Recognition of a bacterial thioredoxin by a nanobody

The target is a thioredoxin from Bacillota, a member of a family of small proteins that carry out thiol–disulfide exchange. The site is a patch of helix and neighbouring loops where acidic, small polar and aliphatic side chains lie close together. The binder is a nanobody (VHH) of 118 residues. All structures and binding outcomes described here come from computation, not measurement.

Target sequence: MVNQLTRENFEKVIKENSIVVVEFYSATCKHCKKLEAGIAELSEEAGNEVYFGKVLVSDELALADEYEITSVPTLLYFKDGEIREKSIGFTHKLIIAENIKKL

Starting nanobody: EVQLVESGGGLVQPGGSLTLSCAASGSLPALTVMAWYRQAPGKKRELVAGITSGLKPNYADSVKGRFTISRDNAKNSVYLQMNSLRAEDTAVYYCAVIDQDSLDIIHWGQGTLVTVSS

Backbone model:
């Protein structure tokens, strides 16, 4: 399950979960849809160990600007409230899984 | 060629108000974000507020509660009502049009200076 994040819940989620992976996306982005299919599969495999979230950039432009998001899709990987890794552009689920293991 | 024409900048005392306006001089794509950025001396340009074609606003934390963005799709115009102005709001304010999918900035305005000083 990939949960929608906004400015209202973003910081709480980052602080309350040990590992968080966040996709920044746009509504009709083809590469974002392809990435989300891979993330959905990973979320089923990871169980509760990894929180997966997504941010619609057009609705949260200020949040995206704060994290210097300049293109979509972009993944940010958080460990214990801090950014540890960043993936820009389409990223295969196996690479996402590897990045998570390295946190 | 689309041009963004900004107006409404000026000198104002702390606690005062200004309204910035920006109009596009041509056709815009159907799905855009119209936004205001600002750049103070010695600082990088930063987002102030954005508003989608569906009229959903979004604000930087530093201006939330003080600034209001609005948009008139029929006029291809965006407005920024700035209340309770502070010295740190002093900057050149830029209107921008952003492609909602790619997030590329399609058009920039020339900028309008807002000075908040006693």
């Amino acid at each position: 399950m990939v949960n929608q994040l906004t400015r209202e819940n973003f910081e709480k989620v980052i602080k309350e979960n040990s590992i968080v992976v966040v996709e920044f996306y746009s509504a009709t982005c083809k590469h974002c849809k392809k990435l989300e299919a891979g993330i959905a599969e990973l979320s089923e495999e990871a169980g509760n160990e990894v929180y997966f979230g997504k941010v619609l950039v057009s609705d949260e432009l200020a949040l995206a600007d704060e994290y210097e998001i300049t293109s979509v899709p972009t993944l940010l990987y958080f460990k214990d409230g801090e950014i540890r890794e960043k993936s820009i552009g389409f990223t295969h689920k196996l690479i996402i899984a590897e990045n998570i293991k390295k946190l | 060629e689309v041009q963004l024409v900004e107006s409404g900048g000026g000198l104002v005392q702390p606690g005062g108000s200004l309204t910035l306006s920006c109009a596009a001089s041509g056709s815009l794509p159907a799905l855009t974000v119209m936004a205001w950025y600002r750049q103070a001396p010695g600082k990088k340009r930063e987002l102030v507020a954005g508003i989608t074609s569906g009229l959903k606003p979004n604000y930087a934390d530093s201006v939330k509660g003080r600034f209001t963005i609005s948009r008139d799709n029929a006029k291809n115009s965006v407005y920024l009502q700035m209340n309770s102005l502070r010295a740190e709001d002093t900057a050149v304010y830029y209107c921008a049009v952003i492609d909602q999918d790619s997030l590329d900035i399609i058009h920039w305005g020339q900028g309008t200076l807002v000075t908040v000083s006693s």

Residues are numbered sequentially along each chain, with no antibody numbering scheme. In the starting model, the nanobody's CDR2 loop meets the target from Asp59 to Ala62, while CDR3 reaches target Ser26, Thr28, Val57 and Val72. The framework also takes part: Leu47 rests on target Leu61, Ala62 and Asp65, and Lys44 forms a salt bridge with target Glu68. Each variant is made from, and compared with, the working design, meaning the best design so far.

The mutation D101H, in CDR3, has a negative predicted effect. Binder Asp101 hydrogen-bonds through its backbone to target Ser26 and lies against target Thr28, bonding to both its side chain and its backbone. Histidine is bulkier and lacks the negative charge, so it may fit this polar loop poorly. The variant cannot be placed reliably on the target, leaving its contacts unknown.

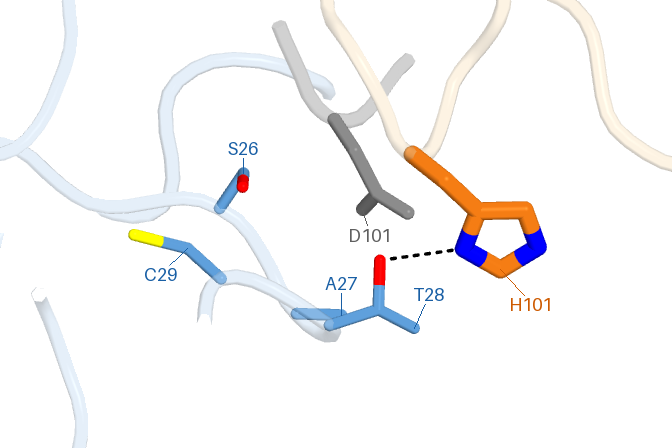
D101H is shown beside target Ser26, Thr28 and Cys29, with the old side chain in gray, the new one in orange and target residues in blue. Throughout, dashed lines are the polar contacts of just the one model drawn; some don't hold up in repeat predictions, and the text doesn't count them.

For N58G, in CDR2, the predicted effect is negative. Binder Asn58 lies against target Asp59 and Glu60, with hydrogen bonds to Glu60 and to the backbone of Asp59, Leu61 and Ala62. Glycine has no side chain to make such bonds, a likely reason for the loss, although the variant's modelled position is uncertain.

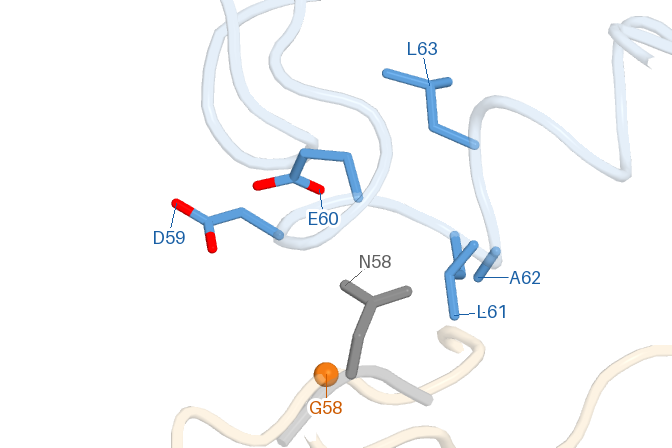
N58G is shown against the target stretch from Asp59 to Leu63.

The CDR2 pair N58R+Y59F also has a negative predicted effect. Arginine replaces the compact amide of Asn58 with a long cation, while phenylalanine removes the hydroxyl from binder Tyr59, which only grazes target Ala62. No dependable complex emerges, and the effects of the two mutations cannot be separated.

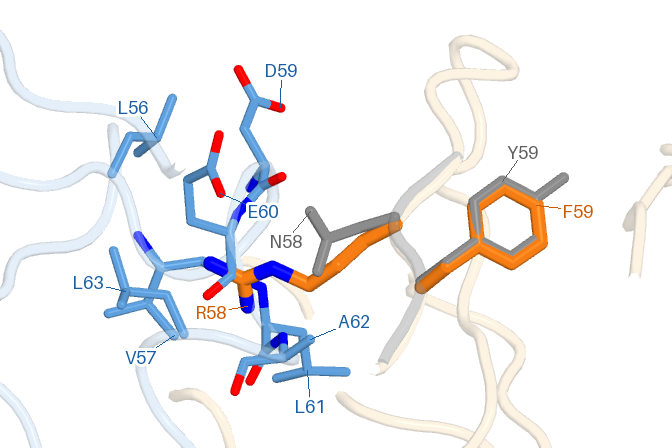
N58R+Y59F is laid onto the earlier design's pose, near target Asp59, Glu60, Leu61 and Ala62.

With D101L, the predicted effect is negative. Leucine branches like aspartate, but its side chain cannot hydrogen-bond to target Thr28. This suggests that shape alone is insufficient here, though the model is too uncertain to show what leucine touches.

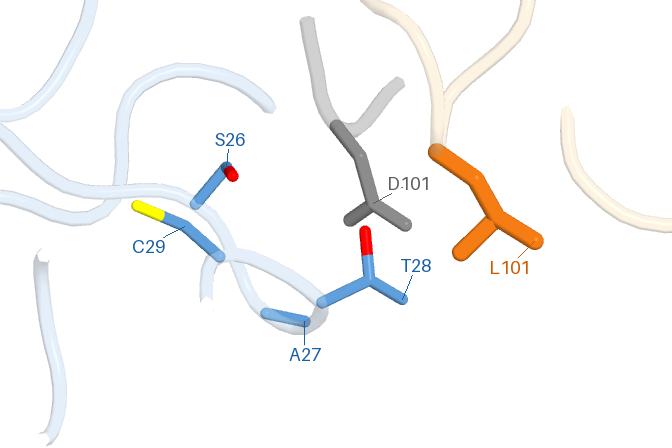
D101L is shown with the target loop from Ser26 to Cys29.

N58H gives a negative predicted effect. Like asparagine, histidine can donate and accept hydrogen bonds, but its ring holds those groups in different places, perhaps out of register with the target backbone around Leu61. Its own contacts remain unresolved.

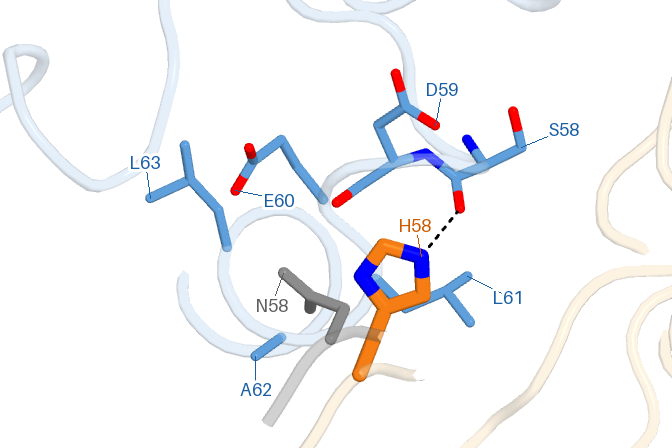
N58H appears alongside target residues Ser58 to Leu63.

The predicted effect of N58K is negative as well. Lysine might seem suited to target Asp59 and Glu60, yet the variant finds no well-defined binding position. Complementary charge apparently does not replace the short-range bonding of asparagine to the target backbone.

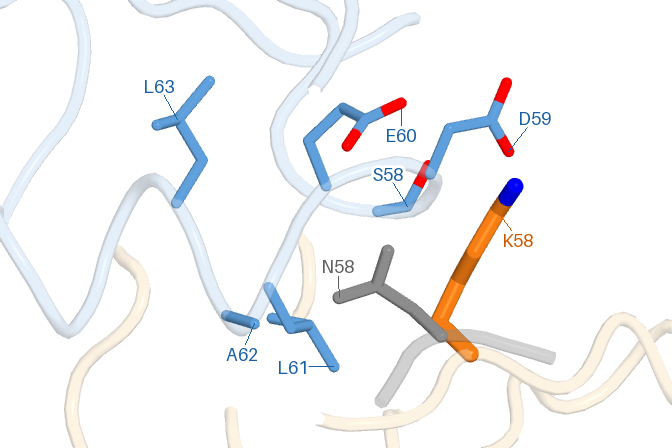
N58K is shown near target Asp59, Glu60, Leu61 and Ala62.

N58L is likewise negative in its predicted effect. Leucine is close to asparagine in size but has no polar group to offer the target backbone. The complex is again uncertain, but the substitutions at this position together suggest a need for both the dimensions and the hydrogen bonding of asparagine. The starting nanobody remains the working design.

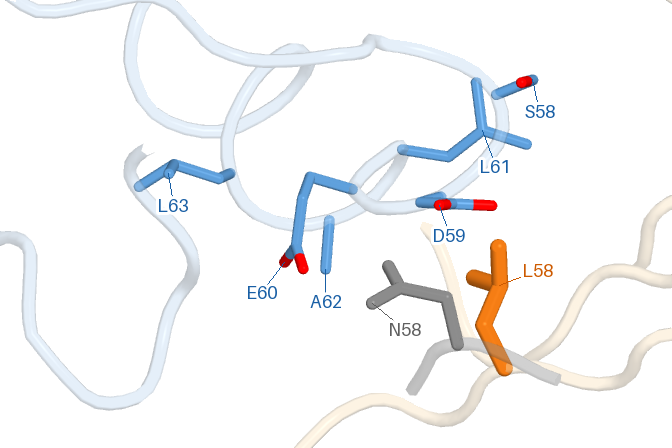
N58L is drawn with the target segment from Ser58 to Leu63.

L103F, in CDR3, has a large positive predicted effect. Binder Leu103 touches target Val57 and Val72; phenylalanine keeps these partners and also reaches Leu61, Ala64 and Ile69. The broad ring probably fills a hydrophobic hollow that leucine only partly occupies. Nearby, binder Asp101 trades its bond to the backbone of target Thr28 for one to the backbone of Cys29. Binder Val33 loses its packing against target Ser58, as does binder Asn58 against target Asp59. This variant becomes the working design.

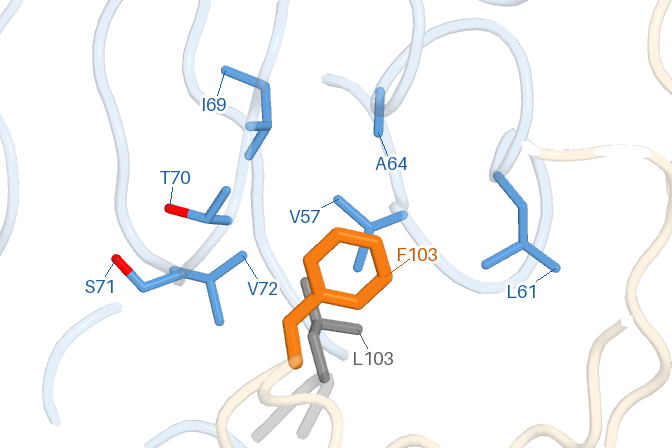
L103F is shown among target Val57, Leu61, Ala64, Ile69 and Val72.

For D101R, the predicted effect is strongly negative. In the working design, Asp101 hydrogen-bonds with target Ser26, Thr28 and Cys29. Arginine reverses the charge and is much longer, which plausibly disrupts this arrangement, but the model offers no trustworthy view of its contacts. Aspartate stays.

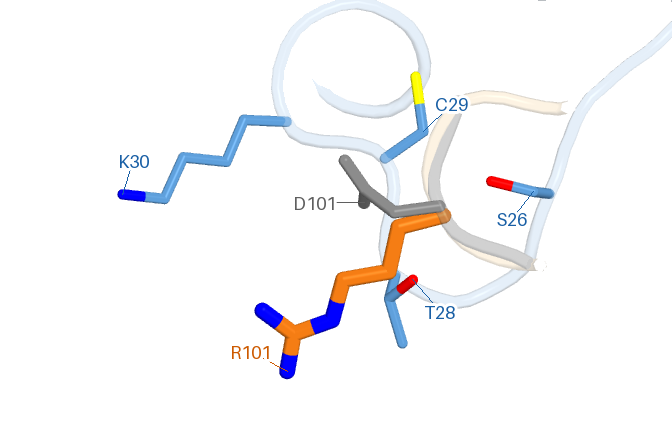
D101R is superimposed on the earlier design's pose, beside target Ser26, Thr28, Cys29 and Lys30.

For D104R, also in CDR3, the predicted effect is strongly positive. Binder Asp104 only brushes target Thr70 and Ser71, whereas arginine settles against Ser71, and binder Phe103 now contacts that serine too. Besides the closer packing, exchanging a negative charge for a positive one may suit the acidic site, although no new salt bridge appears. The mutation is carried forward with L103F.

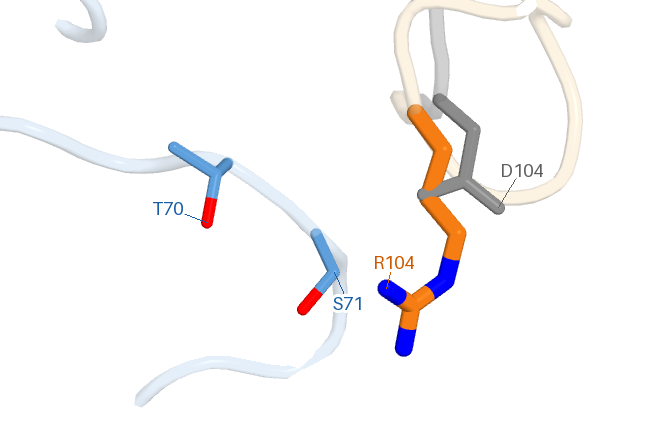
D104R is shown next to target Thr70 and Ser71.

D101W produces a large negative predicted effect and is set aside. Tryptophan keeps the bond from its own backbone to target Ser26 and spreads over Thr28, Cys29 and Lys30, but the hydrogen bonds to Thr28 and the Cys29 backbone disappear. Added surface seems a poor substitute for a small carboxylate that accepts hydrogen bonds, a reading consistent with the histidine, leucine and arginine variants.

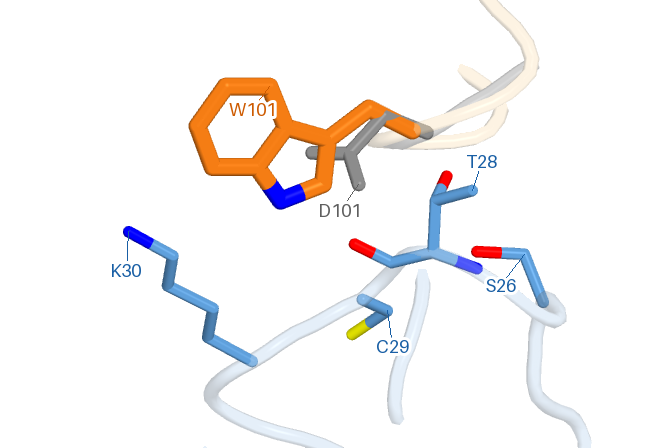
D101W is drawn with target Ser26, Thr28, Cys29 and Lys30.

The predicted effect of S102W+R104Y, both in CDR3, is strongly negative. Binder Ser102 makes a backbone-to-backbone hydrogen bond with target Val72, which tryptophan preserves while adding contact with target His31. Tyrosine gives up arginine's packing against target Ser71 and scarcely reaches Thr70, and binder Asp101 loses its bond to the backbone of target Cys29. Either mutation could be responsible, and neither is kept.

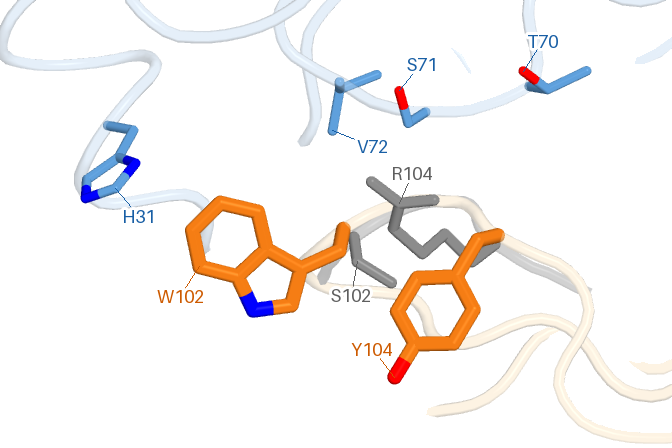
S102W+R104Y is shown with target His31, Thr70, Ser71 and Val72.

Q100E, in CDR3, has a positive predicted effect and joins the working design. Binder Gln100 by now makes only glancing contact with target Ser26 and Ser58, while Glu100 hydrogen-bonds through its backbone to Ser26. Since that bond does not involve the new carboxylate, the contacts do not directly explain the preference for glutamate. A small shift of the loop is one possibility.

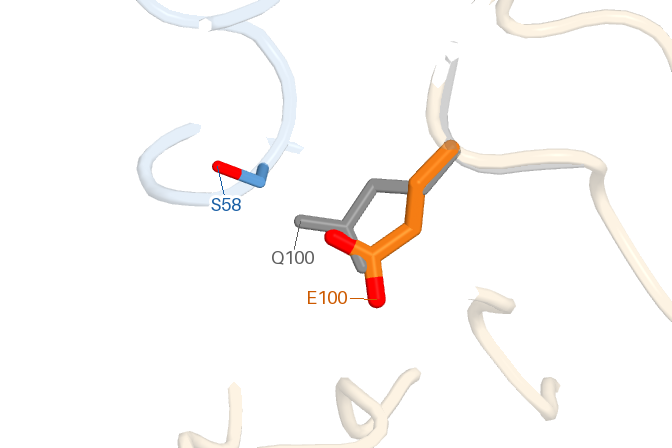
Q100E is shown near target Ser58.

With F103S, the predicted effect is large and negative. Phenylalanine spans target Val57, Leu61, Ala64, Ile69, Ser71 and Val72, of which serine retains only Val72. Binder Glu100 also loses its bond to target Ser26, though Asp101 gains packing against target Thr28. The comparison with leucine and serine suggests that this position rewards hydrophobic bulk, and Phe103 is retained.

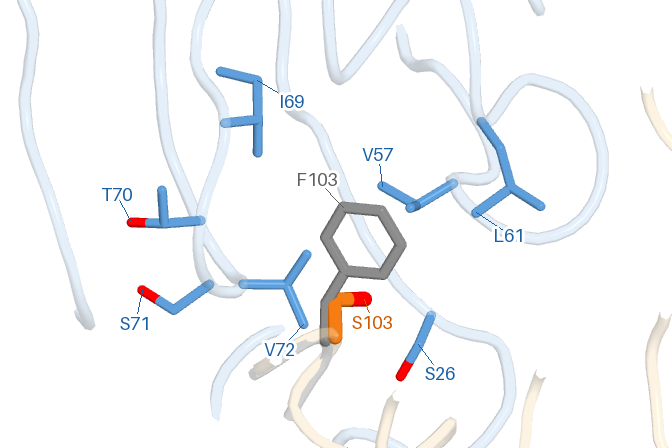
F103S appears among target Val57, Leu61, Ile69, Ser71 and Val72.

K56Y+R104H, which alters CDR2 and CDR3, has a negative predicted effect. Binder Lys56 forms a salt bridge with target Asp59, whereas tyrosine merely rests against it. His104 keeps the contact with target Ser71 and adds a hydrogen bond to the Thr70 backbone, while binder Glu100 loses its bond to target Ser26. The lost charge pair may outweigh the new bond, but neither mutation is tested alone. The working design is unchanged.

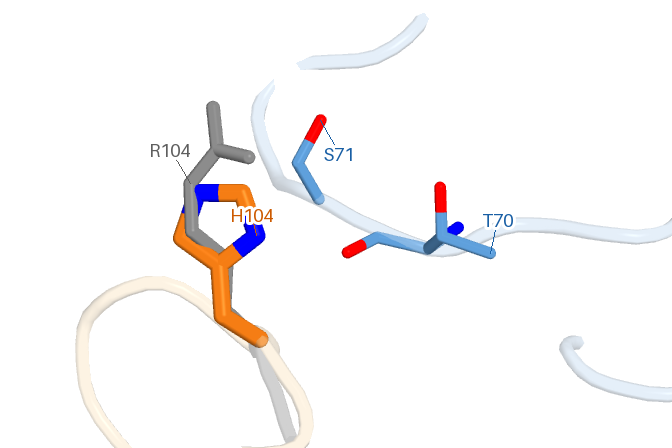
The R104H mutation is shown beside target Thr70 and Ser71.

For V33I+Y59G, in CDR1 and CDR2, the predicted effect is positive, and both mutations are kept. Binder Val33 at this stage touches target Leu61, and the longer isoleucine reaches target Ser58 as well. Gly59, like the tyrosine before it, has little contact with target Ala62. Binder Asn58 shifts, gaining a hydrogen bond to the backbone of target Ser58 and packing against Asp59, while losing its bonds to the Asp59 and Ala62 backbone and its packing against Glu60. In the binder framework, Asp61 gains a salt bridge with target Arg7. Fuller packing by isoleucine or backbone freedom from glycine could underlie the gain; the pair does not distinguish them.

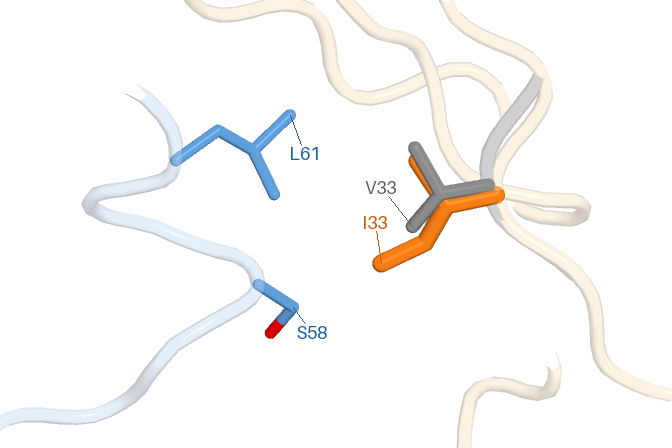
The V33I mutation is shown with target Ser58 and Leu61.

The best design overall carries V33I+Y59G+Q100E+L103F+D104R. Relative to the starting nanobody, the predicted effect is strongly positive, and the interface is modelled with confidence.

Final nanobody: EVQLVESGGGLVQPGGSLTLSCAASGSLPALTIMAWYRQAPGKKRELVAGITSGLKPNGADSVKGRFTISRDNAKNSVYLQMNSLRAEDTAVYYCAVIDEDSFRIIHWGQGTLVTVSS

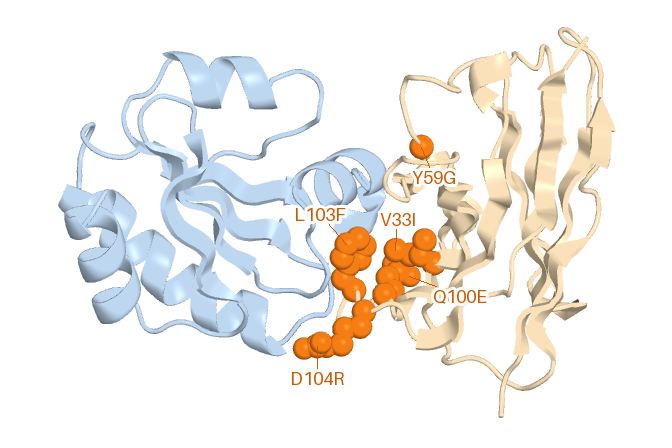
The whole final complex is shown with the target in pale blue, the binder in pale orange and the side chains that differ from the start as orange spheres.

Against this target, the predictions favor a hydrophobic anchor flanked by short, closely fitted polar side chains. The anchor is binder Phe103, whose ring lies among target Val57, Leu61, Ala64, Ile69 and Val72. The polar positions are binder Asp101, which engages the target loop from Ser26 to Cys29, and binder Asn58, which bonds to the target backbone at Ser58 and Leu61. Around them, binder Ile33 and Leu47 add aliphatic packing on target Leu61, and the backbone of binder Ser102 pairs with that of target Val72. Binder Lys44, Lys56 and Asp61 supply opposite charges to target Glu68, Asp59 and Arg7, respectively.

The predictions also favor arginine over aspartate at binder position 104 and, for less clear reasons, glutamate over glutamine at 100, while Ile33 and Gly59 are supported only as a pair. They weigh against a smaller side chain at 103, and against trading the hydrogen bonds of Asn58 or Asp101 for bulk, hydrophobicity or positive charge.